The target was a DUF3006 domain-containing protein from a Nitrososphaerota archaeon, and the sequence used may represent a single domain of it.

Target sequence: MLVKIQEIIADKVKVVELDIDNYGSVIPLRELELRLPEDDSVIKVLSSCEYAAIFTESDTNESGKTIILANSVSLDELNEEKKRAIDRMNKK

The site combined strand residues, including Phe55 and Leu69 to Ser72, with a helix bearing Val45 and a highly charged helical stretch from Glu77 to Arg88. The binder was a nanobody of 116 residues that met this surface mainly through its loops CDR1, CDR2 and CDR3.

Starting design: EVQLVESGGGLVQAGGSLGLSCSASGLVFSITIMGWYRQAPGKQREFVARIYNNGATKYADTVKGRFTISRDNAKNTVYLQMNSLKPEDTAVYYCSSLVPFSGRYWGQGTLVTVSS

Structure prediction before any mutation:
């Protein structure tokens, strides 16, 4: 999941879920509130970036999602990786 | 095509040191989460270490203080320095890359044998 970080509050983070179209334009999809893990490394990444690629796990007891891994990203790097991912799909 | 190629495995005596490297291609390395996992014979693959693109790291408790993960984004390479090796560290070590949009990729592994 690609996100723009808005705010970190206690054990949660407010984000805007993003998509990138085939022209490299950023499309905001929806606002979400995700739970933070106890892993300090994930919190440090999220505190230091505007955009992140995040991996989440759905909570079986709640309708929310918990962040399990996160990495800071730039839009140019994401556009390049999205092109590579599409190319990999098309070769299959 | 994503490729992860580990190198540096071998036979080492207990208490010794060994450095592993993993070269990545076919991906945008600078936005990946890189890591090392290991699998001993008859056991499940277990987490060893991970490094985020900002340099933040995480280690399994069993290797903390003995192993160091690092990355060189200019060379598309992740490293694992293993010190104070024990026979229990004997395993096939796998490089891992977690890639936005695509998921997790694995190398073919490199064998590390620690003799008592």
């Amino acid at each position: 999941m690609l996100v723009k970080i808005q705010e970190i509050i206690a054990d949660k983070v407010k984000v805007v879920e993003l998509d990138i179209d085939n022209y490299g334009s950023v499309i905001p999809l929806r606002e979400l509130e995700l739970r933070l893990p106890e892993d300090d490394s994930v919190i440090k990444v999220l505190s230091s970036c505007e955009y992140a690629a995040i991996f989440t796990e759905s909570d079986t007891n709640e309708s929310g999602k918990t962040i399990i891994l996160a990495n800071s990203v730039s839009l140019d790097e994401l556009n390049e990786e999205k092109k590579r991912a599409i190319d990999r799909m098309n070769k299959k | 095509e994503v490729q992860l190629v580990e190198s540096g495995g071998g036979l080492v005596q207990a208490g010794g040191s060994l450095g592993l490297s993993c070269s990545a291609s076919g991906l945008v390395f600078s936005i990946t989460i890189m890591g090392w996992y290991r699998q001993a014979p008859g056991k499940q693959r277990e987490f060893v270490a991970r490094i985020y693109n900002n340099g933040a790291t995480k280690y399994a408790d069993t290797v903390k203080g003995r192993f160091t993960i690092s990355r060189d984004n200019a060379k598309n390479t992740v490293y694992l320095q293993m010190n104070s090796l024990k026979p229990e560290d004997t395993a096939v070590y796998y490089c891992s890359s977690l890639v936005p949009f695509s998921g997790r990729y694995w190398g073919q592994g490199t064998l590390v044998t620690v003799s008592s």

Residues were numbered sequentially along each chain, not by an antibody convention. All structures and outcomes described here came from computation, and none was measured in an experiment.

## Trial 1: Tyr52His and Tyr105Phe

The variant carrying Tyr52His in CDR2 and Tyr105Phe in CDR3 looked, in prediction, like a better binder than the starting design. Tyr52 had rested against the target's Val45 and Ala70. The smaller histidine ring, which can both donate and accept hydrogen bonds, kept the Val45 contact and bonded to target Ser41 and the Ala70 backbone. Binder Arg50 also gained a hydrogen bond to Ser41, while position 105 only grazed target Arg88 before and after. The contacts pointed to His52, although neither change was tested alone. Both were carried forward in the running best.

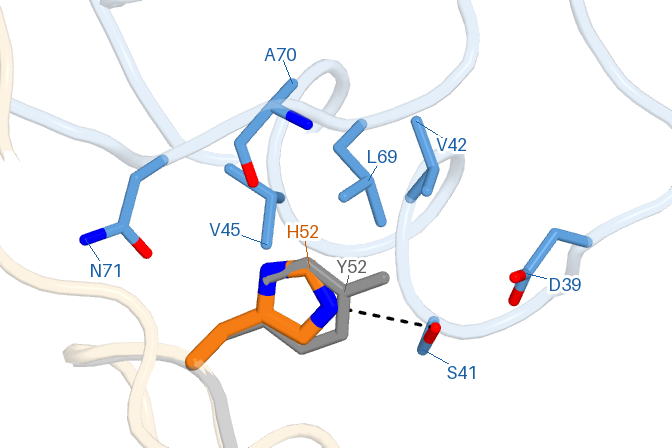
Tyr52His near target Ser41, Val45 and Ala70, with the old side chain in gray, the new one in orange and target residues in blue. These views use one predicted model apiece and draw its polar contacts as dashes; the description keeps to bonds found in a majority of the models.

## Trial 2: Ser30Thr and Phe101Tyr

With Ser30Thr in CDR1 and Phe101Tyr in CDR3, the binder was predicted to grip the target about as well as before. Threonine preserved serine's hydroxyl group and the hydrogen bond to target Glu77. Tyrosine lay against target Leu78, Glu81 and Lys82, just as phenylalanine had. Neither conservative change was kept.

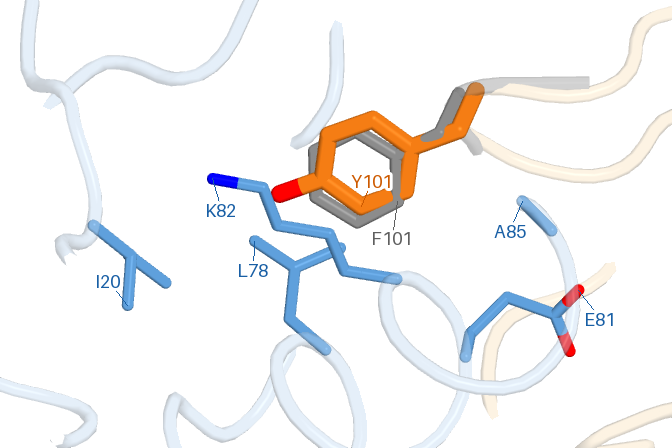
Phe101Tyr beside target Leu78, Glu81 and Lys82.

## Trial 3: Asn53Ser

The computed verdict on Asn53Ser in CDR2 was that it stabilized binding. Serine retained the hydrogen bonds from its own backbone to target Asn71 and to the backbone of target Ser72. It gave up the bond to the Ser72 side chain, but formed one with Asn71 where asparagine had simply packed. A shorter polar group apparently suited the spacing along this strand, and the change joined the running best.

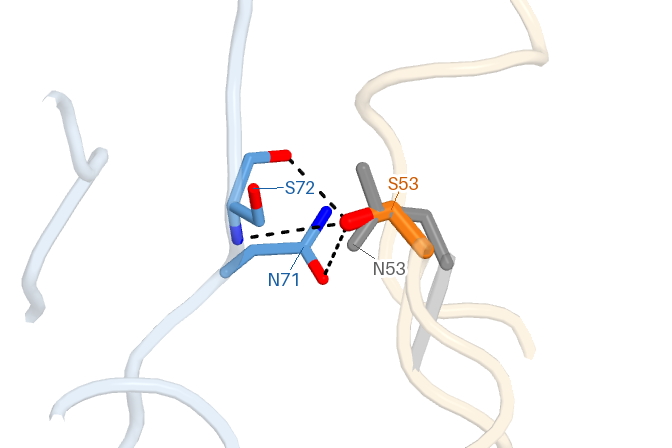
Asn53Ser beside target Asn71 and Ser72.

## Trial 4: Ser53Pro and Asn54Asp

The predicted effect of Ser53Pro and Asn54Asp in CDR2 was strongly unfavorable, and the binder could not be placed reliably on the target. Proline lacks both the backbone NH and the hydroxyl that serine could offer to target Asn71 and Ser72. Aspartate put a charge where neutral Asn54 had touched target Val45 and hydrogen-bonded to Ser48. Either change could have been responsible.

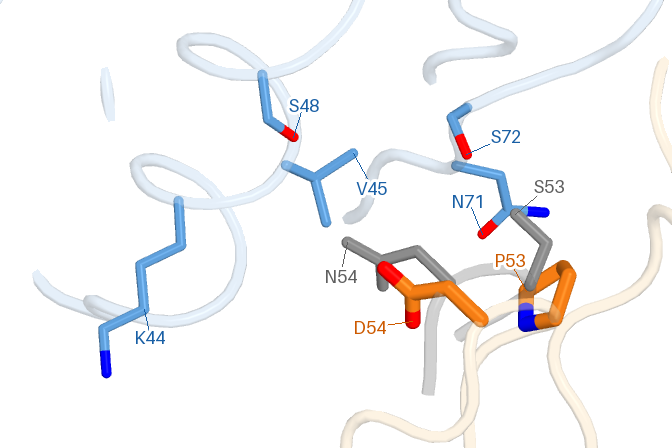
Ser53Pro and Asn54Asp with target Val45, Ser48, Asn71 and Ser72.

## Trial 5: Ile31Arg and Leu98Ile

With Ile31Arg in CDR1 and Leu98Ile in CDR3, the modelled binder fell far short of the running best and had no dependable position. Ile31 had nestled among target Val73, Glu77, Leu78 and Glu81, a space that may not accommodate a long, charged arginine despite the nearby acids. Leu98 had leaned on target Phe55, and isoleucine's different branching might have disturbed that fit. The two effects could not be separated.

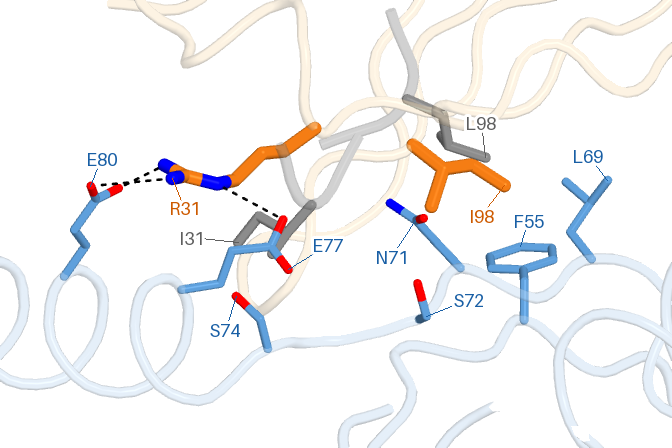
Ile31Arg and Leu98Ile with target Phe55, Asn71 and Glu77.

## Trial 6: Ser30Arg

The main point about Ser30Arg was that it left the predicted strength of the interaction about the same. Arginine replaced the hydrogen bond to target Glu77 with packing and a salt bridge. Elsewhere, binder Pro100 met target Glu81, while binder Ile33 lost contact with target Leu69. Surface salt bridges often barely repay the cost of shedding water and ordering a flexible side chain, which may have applied here. Ser30 stayed.

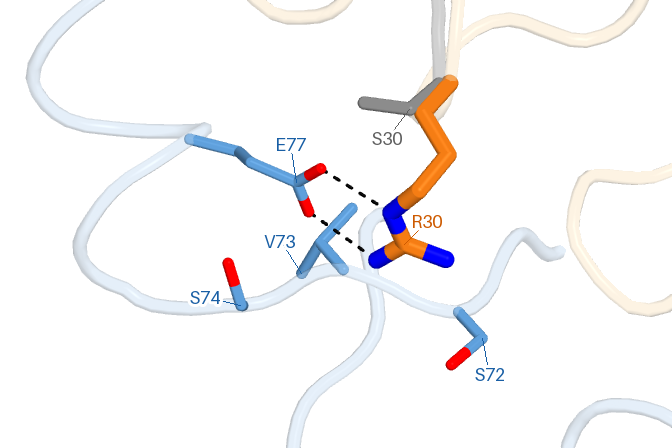
Ser30Arg near target Ser74 and Glu77.

## Trial 7: Val28Tyr and Ile31Lys

The variant with Val28Tyr and Ile31Lys, both in CDR1, looked like a far worse binder in prediction, and no trustworthy complex emerged. Val28 had packed against target Glu77, Glu80 and Glu81, and Ile31 against the same helix. Compact hydrophobic groups can rest on the carbon portions of glutamates, and a bulky ring or a charged lysine could each have upset that arrangement.

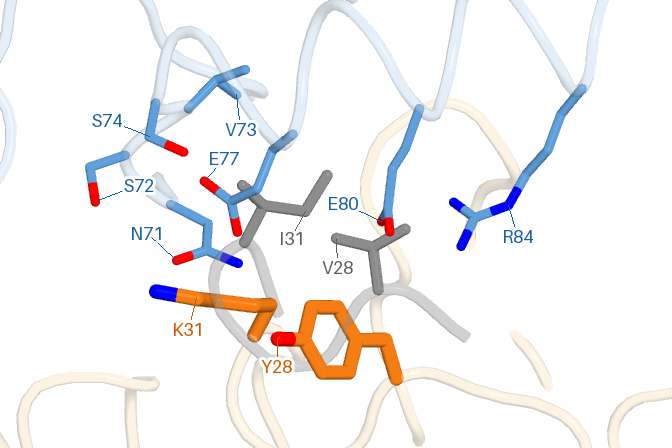
Val28Tyr and Ile31Lys with target Val73, Glu77, Glu80 and Arg84.

## Trial 8: Phe101Ala

With Phe101Ala, the binder was expected to grip the target far less well, and its placement became uncertain. The change removed the ring that had covered target Leu78, Glu81 and Lys82. Since tyrosine had been tolerated here, the position appeared to need a broad surface that a methyl group could not supply.

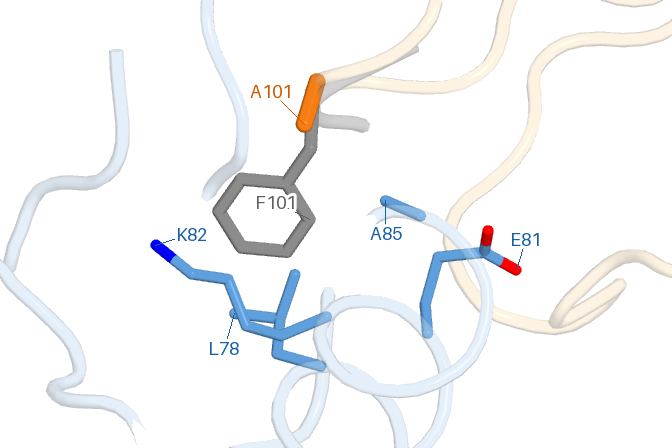
Phe101Ala laid onto the earlier design's pose, beside target Leu78, Glu81 and Lys82.

## Trial 9: Val28Asn

Val28Asn was computed to destabilize binding. The backbone hydrogen bond to target Glu81 survived, but the packing against Glu77, Glu80 and Glu81 disappeared, as did that of binder Ile33 against target Leu69. Although this patch of helix was acidic, it seemed to prefer a snug nonpolar partner to a polar amide.

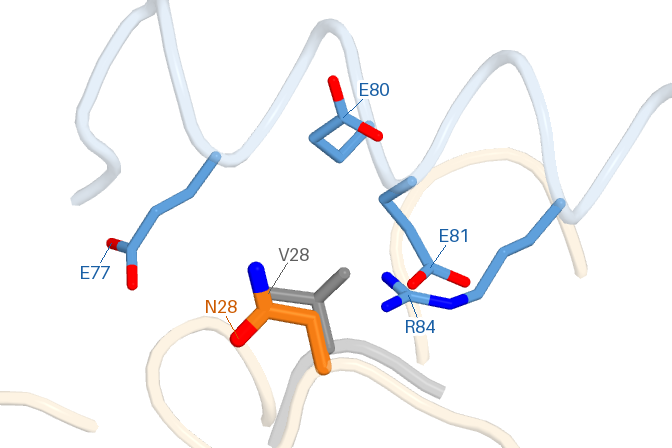
Val28Asn beside target Glu77, Glu80 and Glu81.

## Trial 10: Leu27Glu and Asn54Tyr

Leu27Glu in CDR1 and Asn54Tyr in CDR2 together had a very unfavorable predicted effect, leaving no reliable structure to inspect. Leu27 had only brushed target Glu81, Arg84 and Arg88, so its contacts explained little. Tyrosine may have been too large for the place Asn54 occupied by target Val45 and Ser48, but the trial isolated neither change.

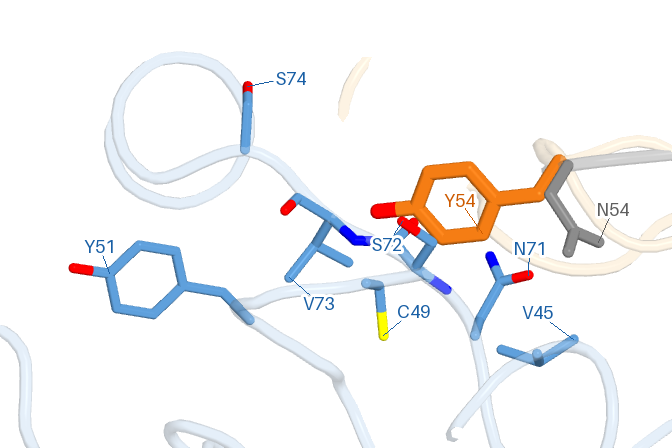
Asn54Tyr laid onto the earlier design's pose, near target Val45, Asn71 and Ser72.

## Trial 11: Ile33Gln and Asn54Ile

With Ile33Gln in CDR1 and Asn54Ile in CDR2, the binder was predicted to underperform the running best by a wide margin. Ile33 had packed against target Leu69 and Asn71, which glutamine scarcely reached. Ile54 still touched target Val45 but had no polar side chain to bond with Ser48. Binder Ile31 also lost target Leu78, and binder Ser53 lost a hydrogen bond to Asn71, although binder Pro100 gained contact with target Glu81. The disturbance thus seemed to spread beyond the changed residues.

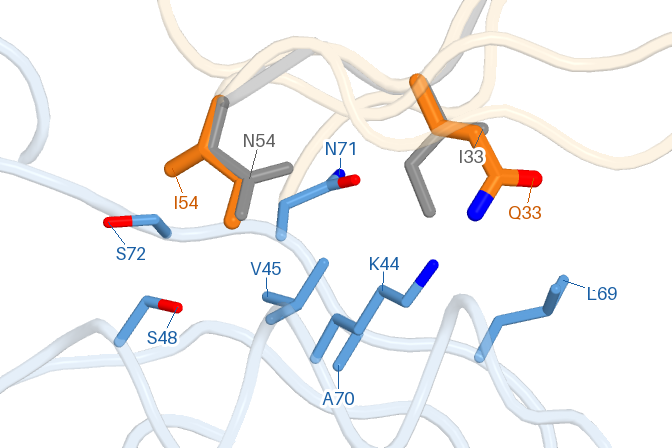
Ile33Gln and Asn54Ile with target Val45, Ser48, Leu69 and Asn71.

## Trial 12: Ser30Asp and Thr32Ser

The key finding for Ser30Asp and Thr32Ser in CDR1 was that together they greatly weakened the modelled interaction, and no binding arrangement was credible. Ser30 had hydrogen-bonded to target Glu77, and Thr32 had used its backbone to bond to target Asn71. Repulsion between aspartate and Glu77 was a plausible but unproven cause, consistent with the tolerance of threonine and arginine at position 30.

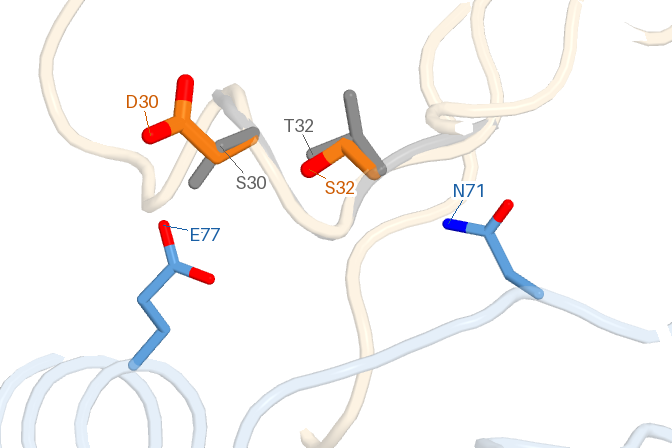
Ser30Asp and Thr32Ser laid onto the earlier design's pose, with target Asn71 and Glu77.

## Trial 13: Thr32Ser and Ile33Leu

The Thr32Ser and Ile33Leu variant looked like a better binder than the running best in the prediction. Locally, contact decreased: Ser32 lost the backbone hydrogen bond to target Asn71, and Leu33 merely skimmed target Leu69, Ala70 and Asn71. The gains lay elsewhere, as binder Ser53 bonded to the side chain of target Ser72, binder Phe101 reached target Leu2, and binder Phe105 settled against target Arg88. Lighter contact at the strand may have let the other loops seat better. Both changes were carried forward, and the result cast further suspicion on Asp30 in the preceding trial.

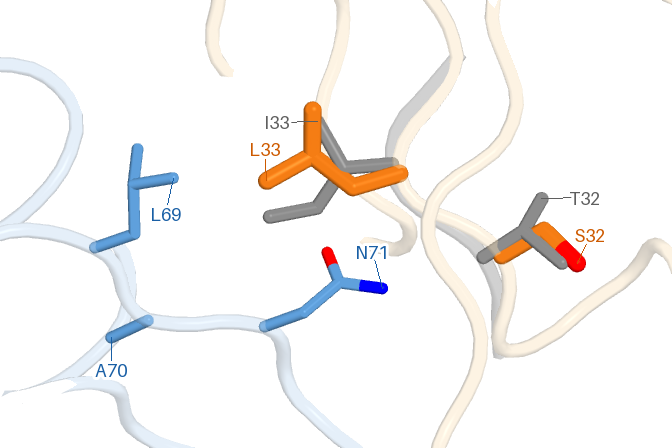
Thr32Ser and Ile33Leu beside target Leu69, Ala70 and Asn71.

## Trial 14: Leu33Phe

With Leu33Phe, the predicted grip on the target was far worse. Where leucine had hardly touched, the ring pressed against target Ala53, Phe55, Leu69, Ala70 and Asn71. Binder Ser32 regained its backbone bond to Asn71, and binder Ser53 packed against that residue. However, hydrogen bonds from binder Arg50, Ser53 and Asn54 to target Ser41, Asn71 and Ser48, respectively, were lost. The added bulk apparently bought packing at the expense of the polar contacts of CDR2.

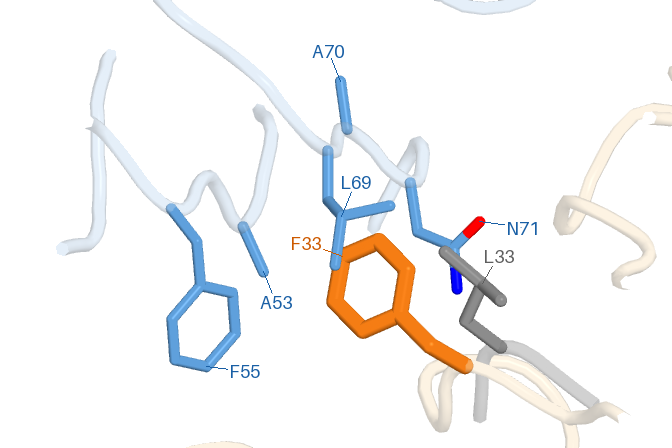
Leu33Phe with target Ala53, Phe55, Leu69 and Asn71.

## Trial 15: Val28Tyr

The computed verdict on Val28Tyr alone was strongly destabilizing, with no well-defined complex. Tyrosine was probably too large to reproduce valine's fit against target Glu77, Glu80 and Glu81. This change was therefore enough to account for the outcome of trial 7, leaving the effect of Ile31Lys unknown.

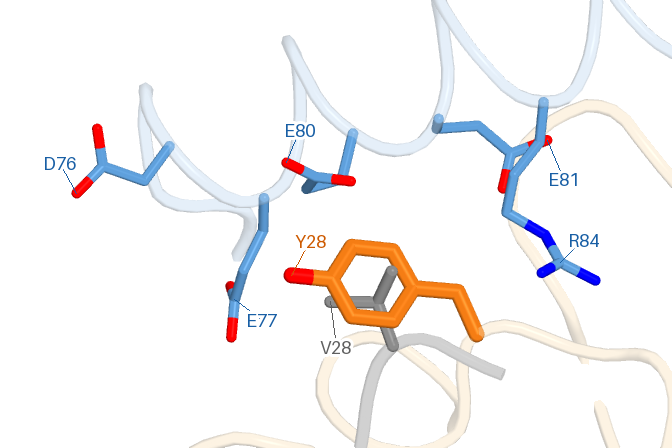
Val28Tyr beside target Glu77, Glu80, Glu81 and Arg84.

## Trial 16: Leu27Asn

The predicted effect of Leu27Asn was highly unfavorable, and the binder's position could not be established. Leucine's faint contacts with target Glu81, Arg84 and Arg88 did not explain so large a loss. It may instead have supported the shape of CDR1 through hydrophobic packing within the binder, which would also fit the earlier variant containing Leu27Glu.

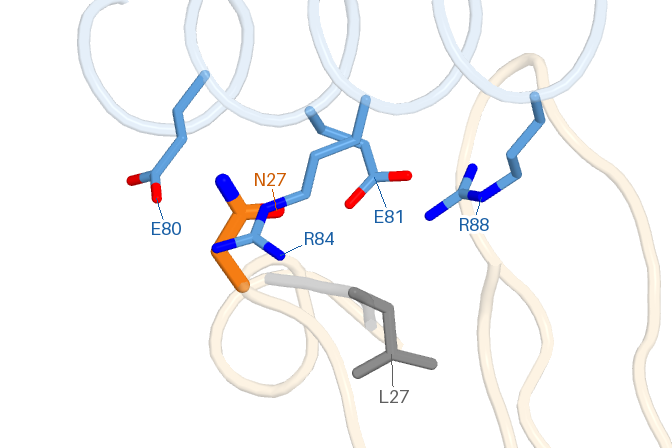
Leu27Asn laid onto the earlier design's pose, near target Glu81, Arg84 and Arg88.

## Trial 17: Ser30Lys and Asn54Phe

With Ser30Lys and Asn54Phe in place, the modelled binder performed far below the running best. Lysine exchanged serine's hydrogen bond for a salt bridge with target Glu77, as arginine had done harmlessly. Phe54 rested on target Ser48 but lacked asparagine's hydrogen bond to it and its contact with target Val45. Binder Phe101 also lost target Leu2. Position 54 was the likelier source of the loss, though it was not changed alone.

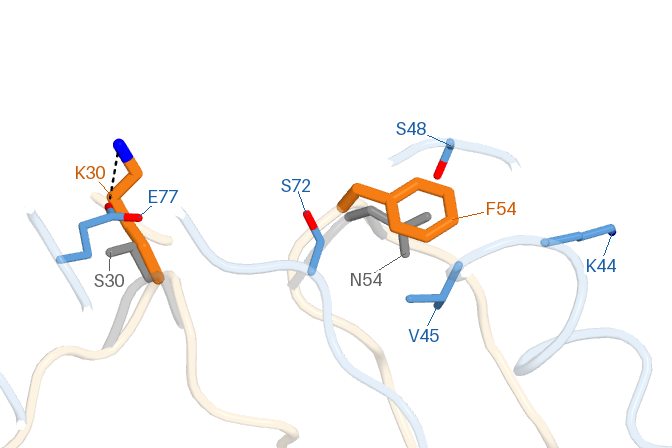
Ser30Lys and Asn54Phe with target Val45, Ser48 and Glu77.

## What the target favored

The best design overall came from trial 13. It carried Thr32Ser, Ile33Leu, Tyr52His, Asn53Ser and Tyr105Phe and was predicted to bind far better than the starting design, with moderate confidence in the modelled interface.

Final design: EVQLVESGGGLVQAGGSLGLSCSASGLVFSISLMGWYRQAPGKQREFVARIHSNGATKYADTVKGRFTISRDNAKNTVYLQMNSLKPEDTAVYYCSSLVPFSGRFWGQGTLVTVSS

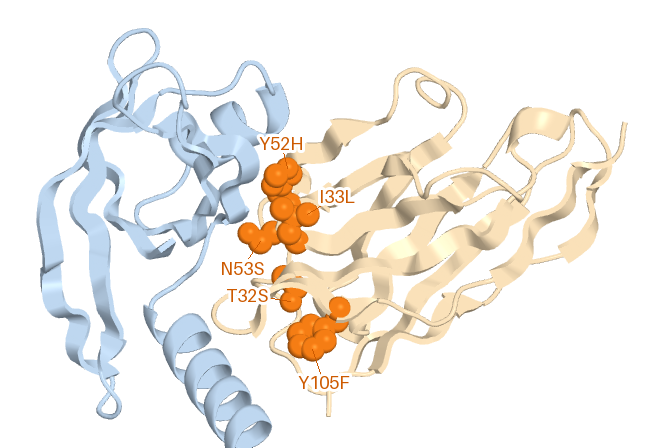
The final complex, with the target in pale blue, the binder in pale orange and side chains that differ from the start as orange spheres.

Against the target's charged helix, the predictions favored hydrophobic packing, with a compact valine at binder position 28 and an aromatic ring at 101. They also favored keeping Leu27 despite its slight contact, and probably Ile31, which was replaced only alongside other changes. Binder position 30, facing target Glu77, accepted a small hydroxyl side chain or arginine, but gained nothing from a salt bridge.

Around target Ser41, Ser48, Asn71 and Ser72, the predictions favored modestly sized hydrogen-bonding residues in CDR2: serine at 53 and, on the evidence of paired changes, histidine at 52 and asparagine at 54. Nearby, serine at binder position 32 and leucine at 33 did best as a pair while only lightly touching the strand.

The predictions argued against aromatic bulk at binder positions 28 and 33, polar replacements at 27 and 28, and removal of the ring at 101. Less directly, they disfavored an acid at 30, a positive charge at 31, proline at 53, and acidic or bulky hydrophobic residues at 54.